Nanobody variants against an actinomycete 2-iminobutanoate/2-iminopropanoate deaminase

The surface covered by this nanobody was a patch of helices and adjoining loops on 2-iminobutanoate/2-iminopropanoate deaminase from Actinomycetes. It mixed arginines and acidic side chains with alanine, leucine and phenylalanine. All structures and binding outcomes described here were computed, not measured.

Target sequence: MENPLRTTIETGDAPRPAGPYSQAVRAGDFVFVSGQVPRGVDGSYVPGDVASETRLTLRNLAAVARAAGVDLGQAVQVTAYLADGADIAEFNRAYAEFFTDAPPARTTVVAGLRQVKVELDAVLYVGSP

Starting nanobody (VHH, 120 residues): DVQLVESGGGLVQAGGSLRLSCAASGFTFSNSLMSWGRQAPGKGREWVSDIYGAFLWTIYASSVKGRFTISRDNAKNTLYLQMNNLKPEDTALYYCVKNVTTKTRLYKVWGQGTQVTVSS

This is the structural model for those sequences.
């Protein structure tokens, strides 16, 4: 049996990992992107309303996807972590700007985020062309 | 049927500028993720830039950041790439790209491309 391909992904176009993890890992046909947050590439938090934090988080996710050779339109699963359940409607409006065709599967949960309002991770499919 | 037609390529001196256009049809263009890619002679395809949504969120390959600007005009169903401070290594066939996601398939549509040649 052939060993599965596993490649770690790294880019300076998204915030560097804040701990012992990779920005993303490709395994076979899938890319697993670590939780992205509304930080600039310099690592600093860019605070804003939930919509602005959602957009920056998705931009970081898209940059990591590009480093893996895919784009955000290839997402098949997204997990959304929100600091406040009251923000879900506004989060959804900003989120929809990035997923205009058949959207990926999604789990949305309220979680104890330390500083940010939004965190997202994703699984992307490498599929052909 | 998705169709993408690029134009605006040509021969230009190093340091010069060009603006590429991509006329899009056969899908709802507004808010779609659109991309530019390029292929230099003897090289594989290289991603250049993405544009997301109506709010013009953009990302760029490191080799073009600060020199190239992606934009869109949703009223004209047209994607643009403004290329400034061109270098000989920017010589390539440039094409726009659309992801197509259906209930059963994920694939890319590529335009025919427009040639950019940068002389030193």
């Amino acid at each position: 049996m052939e060993n599965p391909l596993r490649t770690t992904i790294e880019t300076g176009d998204a915030p560097r990992p804040a701990g012992p993890y990779s920005q993303a890992v490709r395994a076979g046909d899938f890319v697993f992107v670590s939780g992205q947050v509304p930080r600039g590439v310099d690592g600093s938090y860019v605070p804003g309303d939930v919509a602005s934090e959602t957009r920056l988080t998705l931009r970081n996710l898209a940059a990591v996807a590009r480093a893996a050779g895919v784009d955000l339109g290839q997402a098949v699963q997204v997990t959304a972590y929100l600091a406040d359940g009251a923000d879900i409607a506004e989060f959804n409006r900003a989120y929809a700007e990035f997923f205009t065709d058949a959207p990926p599967a999604r789990t949305t949960v309220v979680a104890g985020l330390r500083q940010v309002k939004v965190e997202l991770d994703a699984v992307l499919y490498v599929g052909s062309p | 049927d998705v169709q993408l037609v690029e134009s605006g390529g040509g021969l230009v001196q190093a340091g010069g500028s060009l603006r590429l256009s991509c006329a899009a049809s056969g899908f709802t263009f507004s808010n779609s993720l659109m991309s530019w890619g390029r292929q230099a002679p003897g090289k594989g395809r290289e991603w250049v830039s993405d544009i997301y949504g109506a709010f013009l969120w953009t990302i760029y390959a490191s080799s073009v950041k600060g020199r190239f600007t992606i934009s869109r005009d949703n009223a004209k169903n047209t994607l643009y790439l403004q290329m400034n401070n061109l270098k000989p290594e920017d010589t390539a066939l440039y094409y726009c790209v659309k992801n197509v996601t259906t209930k059963t398939r994920l694939y890319k549509v590529w335009g025919q491309g427009t040639q950019v040649t940068v002389s030193s």

Residues are numbered sequentially along each chain, not by an antibody scheme. In the starting model, the binder's CDR2 laid Tyr52, Phe55, Trp57 and Ile59 across the helical part of the patch, while its Asp50 formed a salt bridge with target Arg66. Binder Leu33 in CDR1 and Asn99 and Lys108 in CDR3 converged on target Asp71. Each step was compared with the parent sequence, meaning the best design up to that point.

In step 1, the binder with p.Lys108Tyr was predicted to be a far weaker hit than the parent sequence. This CDR3 lysine had formed a salt bridge with target Asp71 and a hydrogen bond with target Gln74. Tyrosine lacks the positive charge, which probably mattered, but the variant could not be placed reliably enough to read its contacts. The mutation was dropped.

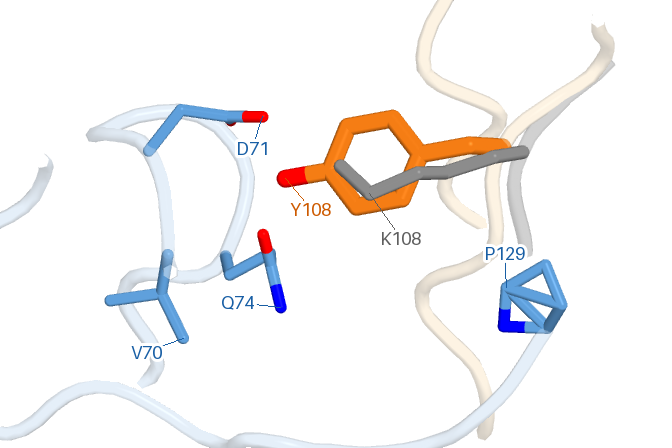
Close-up of p.Lys108Tyr laid onto the parent's pose, with the old side chain gray, the new one orange, and target Val70, Asp71, Gln74 and Pro129 blue. These views use one predicted model apiece and draw its polar contacts as dashes; the discussion ignores those that don't recur across predictions.

In step 2, predicted affinity for the p.Gly53Glu variant went down. The CDR2 glycine had only grazed target Glu97, and the variant's binding position was uncertain. Repulsion between the two glutamates was a plausible cause, though only an inference. The parent sequence stayed unchanged.

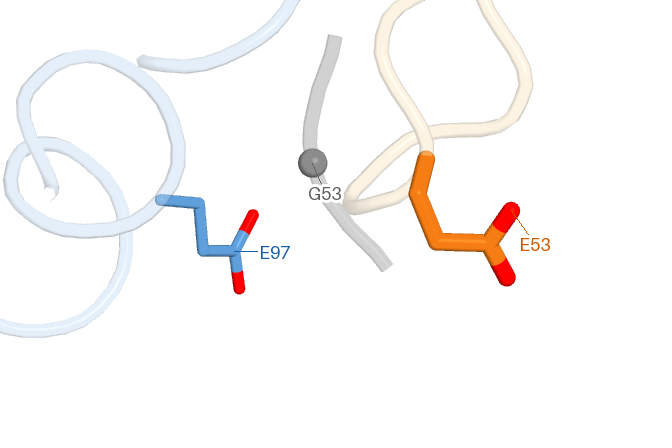
The p.Gly53Glu mutation is shown with target Glu97.

The p.Phe55Thr variant of step 3 showed improved binding in the model. In CDR2, phenylalanine had rested against target Arg55 and Glu97, whereas threonine lay against target Glu97 and Phe98. Binder Asn31 gained contact with target Thr100, including a backbone hydrogen bond, while binder Tyr52 left target Ala62. The smaller side chain may have let CDR1 settle closer. This variant became the parent sequence.

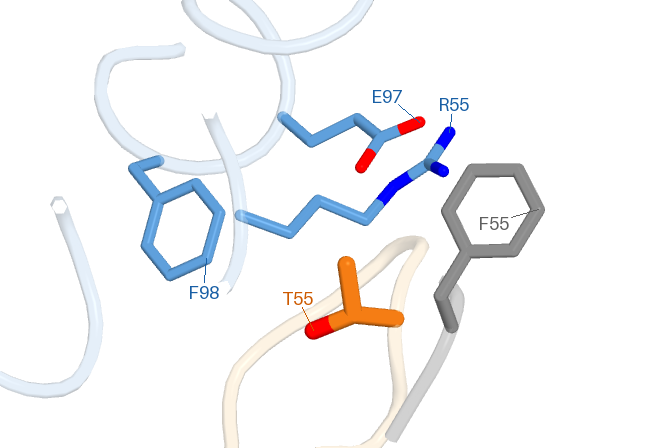
The p.Phe55Thr mutation is shown with target Arg55, Glu97 and Phe98.

For p.Thr101Lys, in step 4, computed binding held about steady. Both threonine and lysine at this CDR3 position leaned on target Ala102, and the added charge found no partner, which fitted the lack of change. The parent sequence was retained.

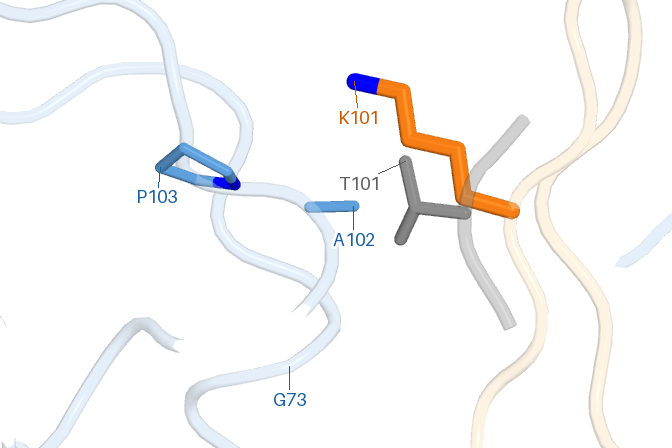
The p.Thr101Lys mutation is shown with target Gly73, Ala102 and Pro103.

Per the model, p.Ile59Tyr with p.Lys108Gln in step 5 probably impaired recognition of the target severely. Ile59 in the binder's CDR2 had touched target Ala63 and Arg66, and binder Lys108 had engaged target Asp71 and Gln74. No trustworthy arrangement emerged for the variant. The resemblance to step 1 pointed toward the lost charge, but the two mutations were not separated, and neither was kept.

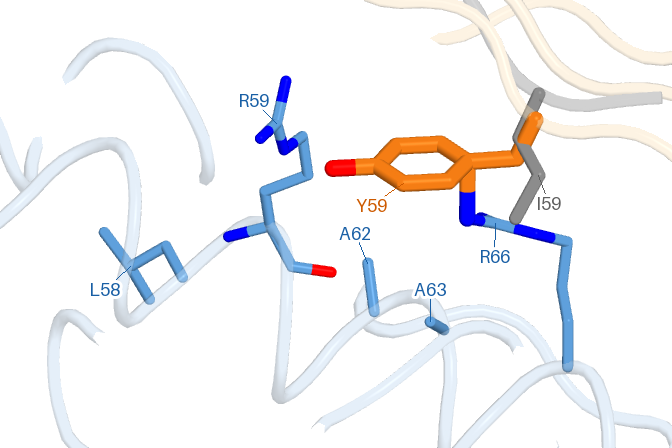
The p.Ile59Tyr mutation is shown with target Leu58, Arg59, Ala62, Ala63 and Arg66.

Step 6 examined p.Asn99Gly, which diminished predicted binding. The CDR3 asparagine had hydrogen-bonded to target Asp71 and sat against target Gly73, while glycine merely brushed target Asp101. Binder Thr101 gained a hydrogen bond to the backbone of target Gly73, but binder Tyr52 lost target Leu72. Removing the amide, and perhaps loosening the loop, seemed to cost more than the new bond returned. Asparagine stayed.

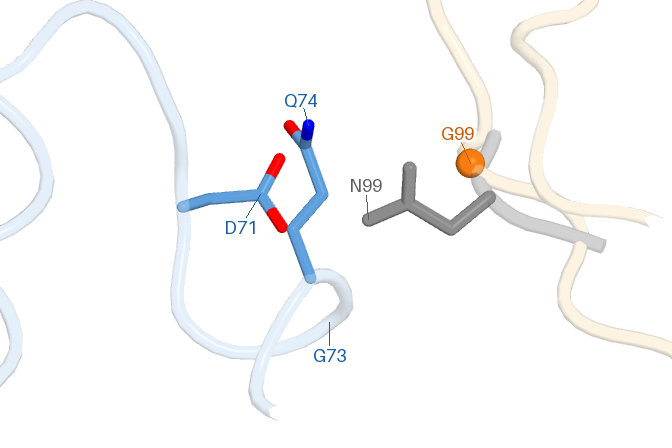
The p.Asn99Gly mutation is shown with target Asp71, Gly73 and Gln74.

In step 7, the binder with p.Tyr52Pro was modelled as a weaker hit than the parent sequence. The CDR2 tyrosine had spanned target Leu72 and Phe98, but proline reached only the latter. Binder Leu33 lost target Asp71, and binder Thr55 lost target Glu97. In exchange, binder Ser35 hydrogen-bonded to target Arg66, and binder Leu56 and Ile59 met target Arg55 and Arg59, respectively. Proline was probably too short to cover this hydrophobic spot, and it was not adopted.

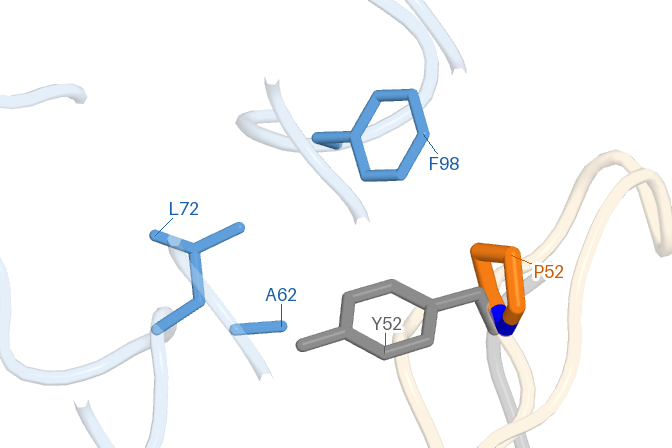
The p.Tyr52Pro mutation is shown with target Ala62, Leu72 and Phe98.

With p.Asn31Leu and p.Tyr52Phe together in step 8, predicted affinity fell sharply. Leucine in CDR1 still touched target Thr100, but the backbone hydrogen bond was gone. Phenylalanine in CDR2 kept target Phe98 and lost target Leu72. A backbone bond needs no particular side chain, so its loss suggested that the loop had shifted. Either mutation could have been responsible, and both were discarded.

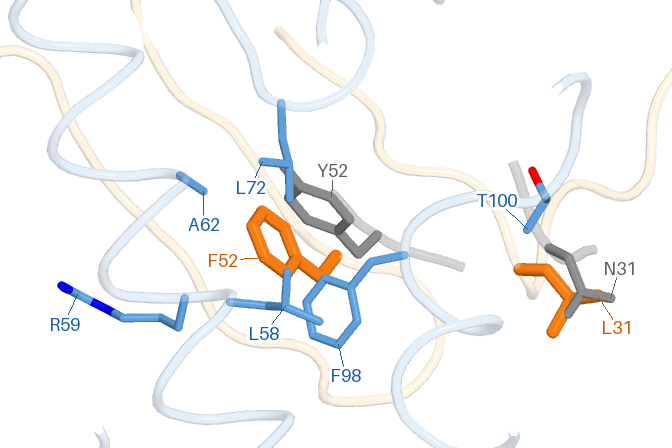
The p.Tyr52Phe and p.Asn31Leu mutations are shown with target residues including Ala62, Leu72, Phe98 and Thr100.

The step 9 variant, carrying p.Asn31Phe and p.Leu106Asn, showed greatly reduced binding in the model. Binder residue 31 exchanged its hold on target Thr100 for contact with target Glu97, while asparagine in CDR3 met target Gln74 as leucine had. Binder Ser35 and Thr101 gained hydrogen bonds to target Arg66 and the Gly73 backbone, respectively. However, binder Lys108 lost its bond to target Gln74 and sat near the like charge of target Arg66, and binder Thr55 and Thr101 lost target Glu97 and Ala102. This broad disturbance could not be assigned to one mutation, and the parent sequence stood.

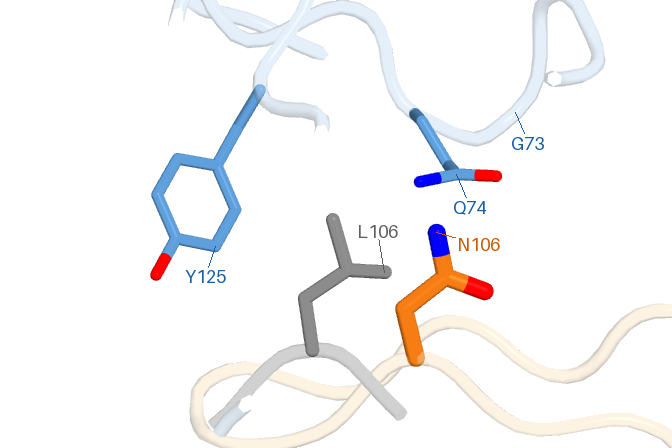
The p.Leu106Asn mutation is shown with target Gly73, Gln74 and Tyr125.

For p.Asn31Arg with p.Trp57Leu, in step 10, expected binding was roughly level. Arginine preserved the backbone hydrogen bond to target Thr100. In CDR2, tryptophan had covered target Arg59 and Ala62, and leucine covered target Arg59 and Phe98. Binder Ser35 also gained a hydrogen bond to target Arg66. A smaller hydrophobic residue thus seemed adequate in this pairing, but neither mutation was carried forward.

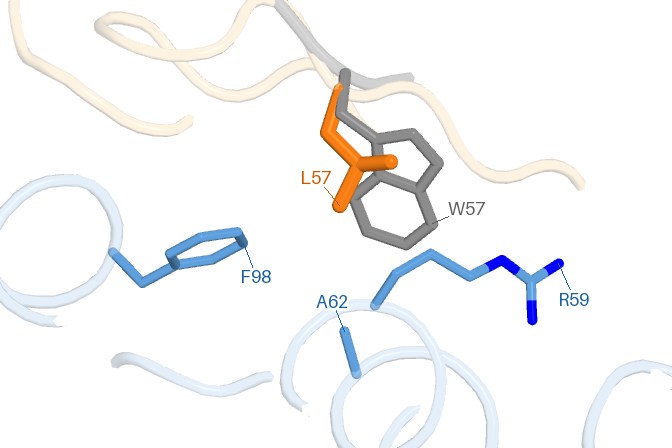
The p.Trp57Leu mutation is shown with target Arg59, Ala62 and Phe98.

Per the model, p.Thr55Phe with p.Ile59Tyr in step 11 probably harmed recognition a great deal. The restored phenylalanine found no lasting partner where threonine had met target Glu97 and Phe98. Tyrosine lay along target Arg59, Ala62 and Ala63 and hydrogen-bonded to that arginine's backbone, and binder Tyr52 regained target Ala62. Yet the hydrogen bonds from binder Asn31 to target Thr100 and from binder Lys108 to target Gln74 disappeared. Step 3 suggested that phenylalanine explained at least part of the loss. The pair was dropped.

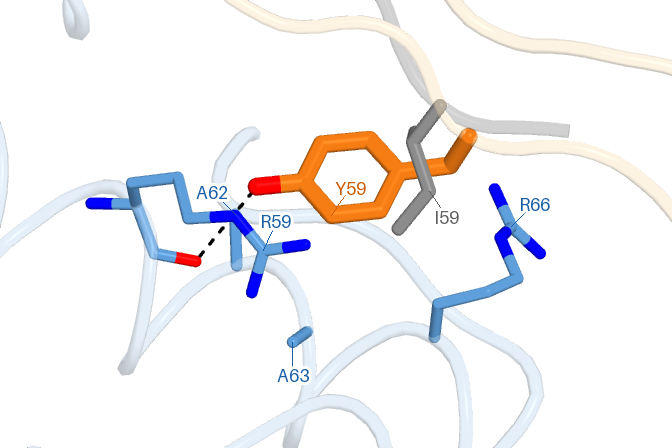
The p.Ile59Tyr mutation is shown with target Arg59, Ala62, Ala63 and Arg66.

Step 12 examined p.Thr55Lys, and computed binding was diminished by it. Lysine kept contact with target Glu97 but lost target Phe98 and brought its charge close to target Arg55, although binder Tyr52 again reached target Ala62. Together with the phenylalanine results, this suggested a site suited to a compact, uncharged side chain. Threonine remained.

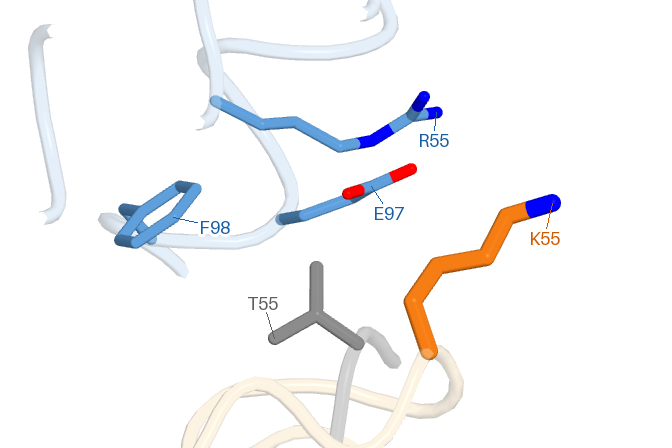
The p.Thr55Lys mutation is shown with target Arg55, Glu97 and Phe98.

In step 13, the binder with p.Ser32Leu and p.Leu33Thr was predicted to be a much weaker hit than the parent sequence. In CDR1, serine had only skimmed target Thr100 and Asp101. The leucine replacing it pressed on target Thr100, while binder Asn31 lost its contact and backbone bond there. Threonine at binder position 33 gave up target Asp71 for faint contact with target Glu97 and Phe98. CDR2 shifted too, with its Thr55 trading target Glu97 for Arg55 and its Tyr52 and Trp57 meeting target Ala62 and Leu56. Crowding at one position or lost bulk at the other could have been the cause, and neither mutation was kept.

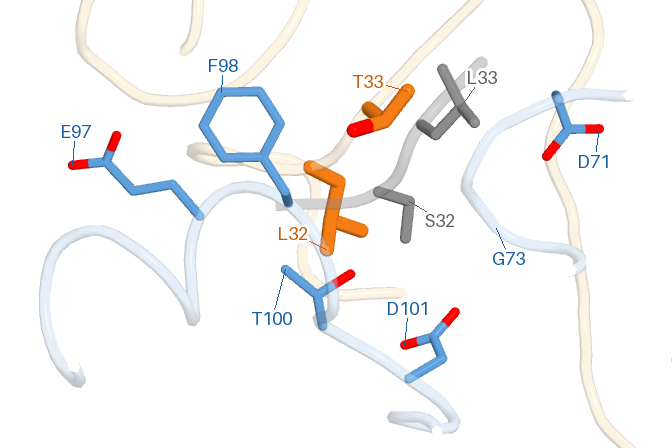
The p.Leu33Thr and p.Ser32Leu mutations are shown with target residues including Asp71, Glu97, Phe98, Thr100 and Asp101.

With p.Gly53Pro and p.Thr101Lys together in step 14, predicted affinity went up. Proline lightly touched target Glu97 and Thr100, where glycine had lacked a consistent partner. Lysine kept threonine's contact with target Ala102 and added hydrogen bonds to the backbones of target Gly73 and Ala102. Meanwhile, binder Lys98 lost its salt bridge with target Asp101, and binder Lys108 came near target Arg66. Since the lysine alone had made little difference in step 4, proline may have helped by stiffening CDR2, independently or in concert with it. Both mutations entered the parent sequence.

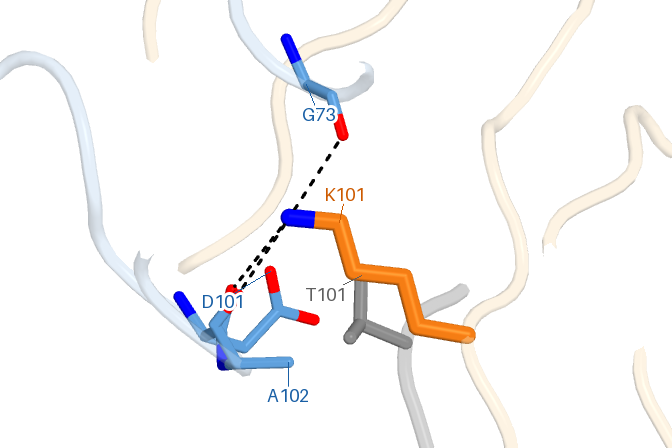
The p.Thr101Lys mutation is shown with target Gly73, Asp101 and Ala102.

The step 15 variant, with p.Asn31Lys and p.Ile59Tyr, showed essentially unchanged binding in the model. Lysine lay against target Thr100 and kept the backbone hydrogen bond. Where isoleucine had touched target Ala63, tyrosine also reached target Arg66 and hydrogen-bonded to target Asp13, but binder framework Lys65 lost its salt bridge to that aspartate. Gain and loss may have cancelled, so tyrosine was not harmful in every setting. The parent sequence was retained.

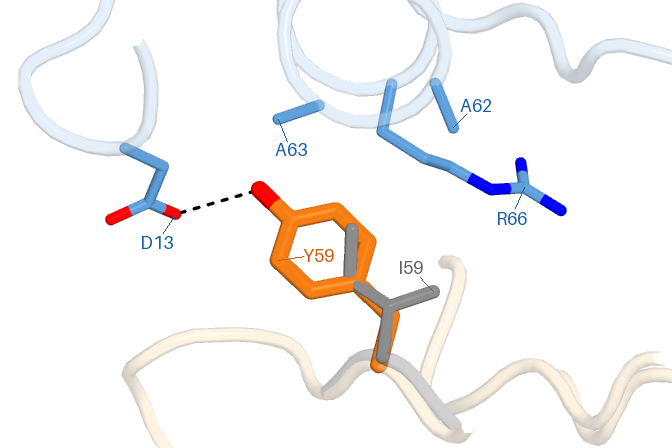
The p.Ile59Tyr mutation is shown with target Asp13, Ala62, Ala63 and Arg66.

For p.Asn31Gln with p.Ala54Ile, in step 16, predicted binding was higher. Glutamine kept the backbone hydrogen bond to target Thr100, and isoleucine in CDR2 rested on target Glu97 as alanine had. These unchanged contacts did not explain the gain, and neither mutation was tested alone. Both were carried forward.

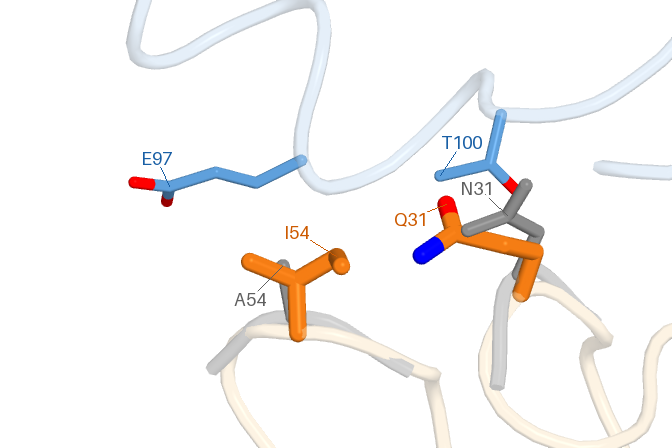
The p.Ala54Ile and p.Asn31Gln mutations are shown with target Glu97 and Thr100.

The best design overall was the step 16 variant, which combined p.Asn31Gln, p.Gly53Pro, p.Ala54Ile, p.Phe55Thr and p.Thr101Lys. It was predicted to bind far better than the starting nanobody, and its interface was modelled with confidence.

Final sequence: DVQLVESGGGLVQAGGSLRLSCAASGFTFSQSLMSWGRQAPGKGREWVSDIYPITLWTIYASSVKGRFTISRDNAKNTLYLQMNNLKPEDTALYYCVKNVKTKTRLYKVWGQGTQVTVSS

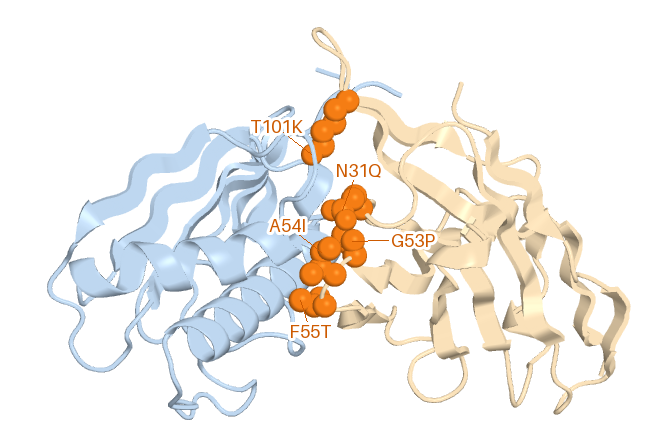
The whole final complex is shown with the target pale blue, the binder pale orange, and the side chains that differ from the start as orange spheres.

Taken together, the predictions favored a binder that surrounded target Asp71 with a positive Lys108, a hydrogen-bonding Asn99 and a hydrophobic Leu33. Every variant that altered one of these fared worse, although Leu33 was only changed in a pair. Lysine at binder position 101, reaching the target backbone at Gly73, Asp101 and Ala102, was favored when accompanied by Pro53. Binder Trp47 and Asp50 held target Arg66, and binder Leu106 met target Gln74, Tyr125 and the Ser128 backbone, but their individual contributions were not tested.

In CDR2, the predictions favored Tyr52 across target Leu72 and Phe98, a small neutral Thr55 against target Glu97 and Phe98, and nonpolar Pro53 and Ile54 between them. Binder positions 57 and 59 covered the target helix from Arg59 to Arg66 with tryptophan and isoleucine, and tolerated leucine and tyrosine, respectively, in some pairings. At binder position 31, asparagine, glutamine, arginine and lysine could all preserve the backbone bond to target Thr100, whereas the pairs containing leucine or phenylalanine there lost it. The clearest things to avoid in the binder, on these predictions, were losing the charge at 108, removing the amide at 99, and placing proline at 52, glutamate at 53, or a bulky or positive side chain at 55.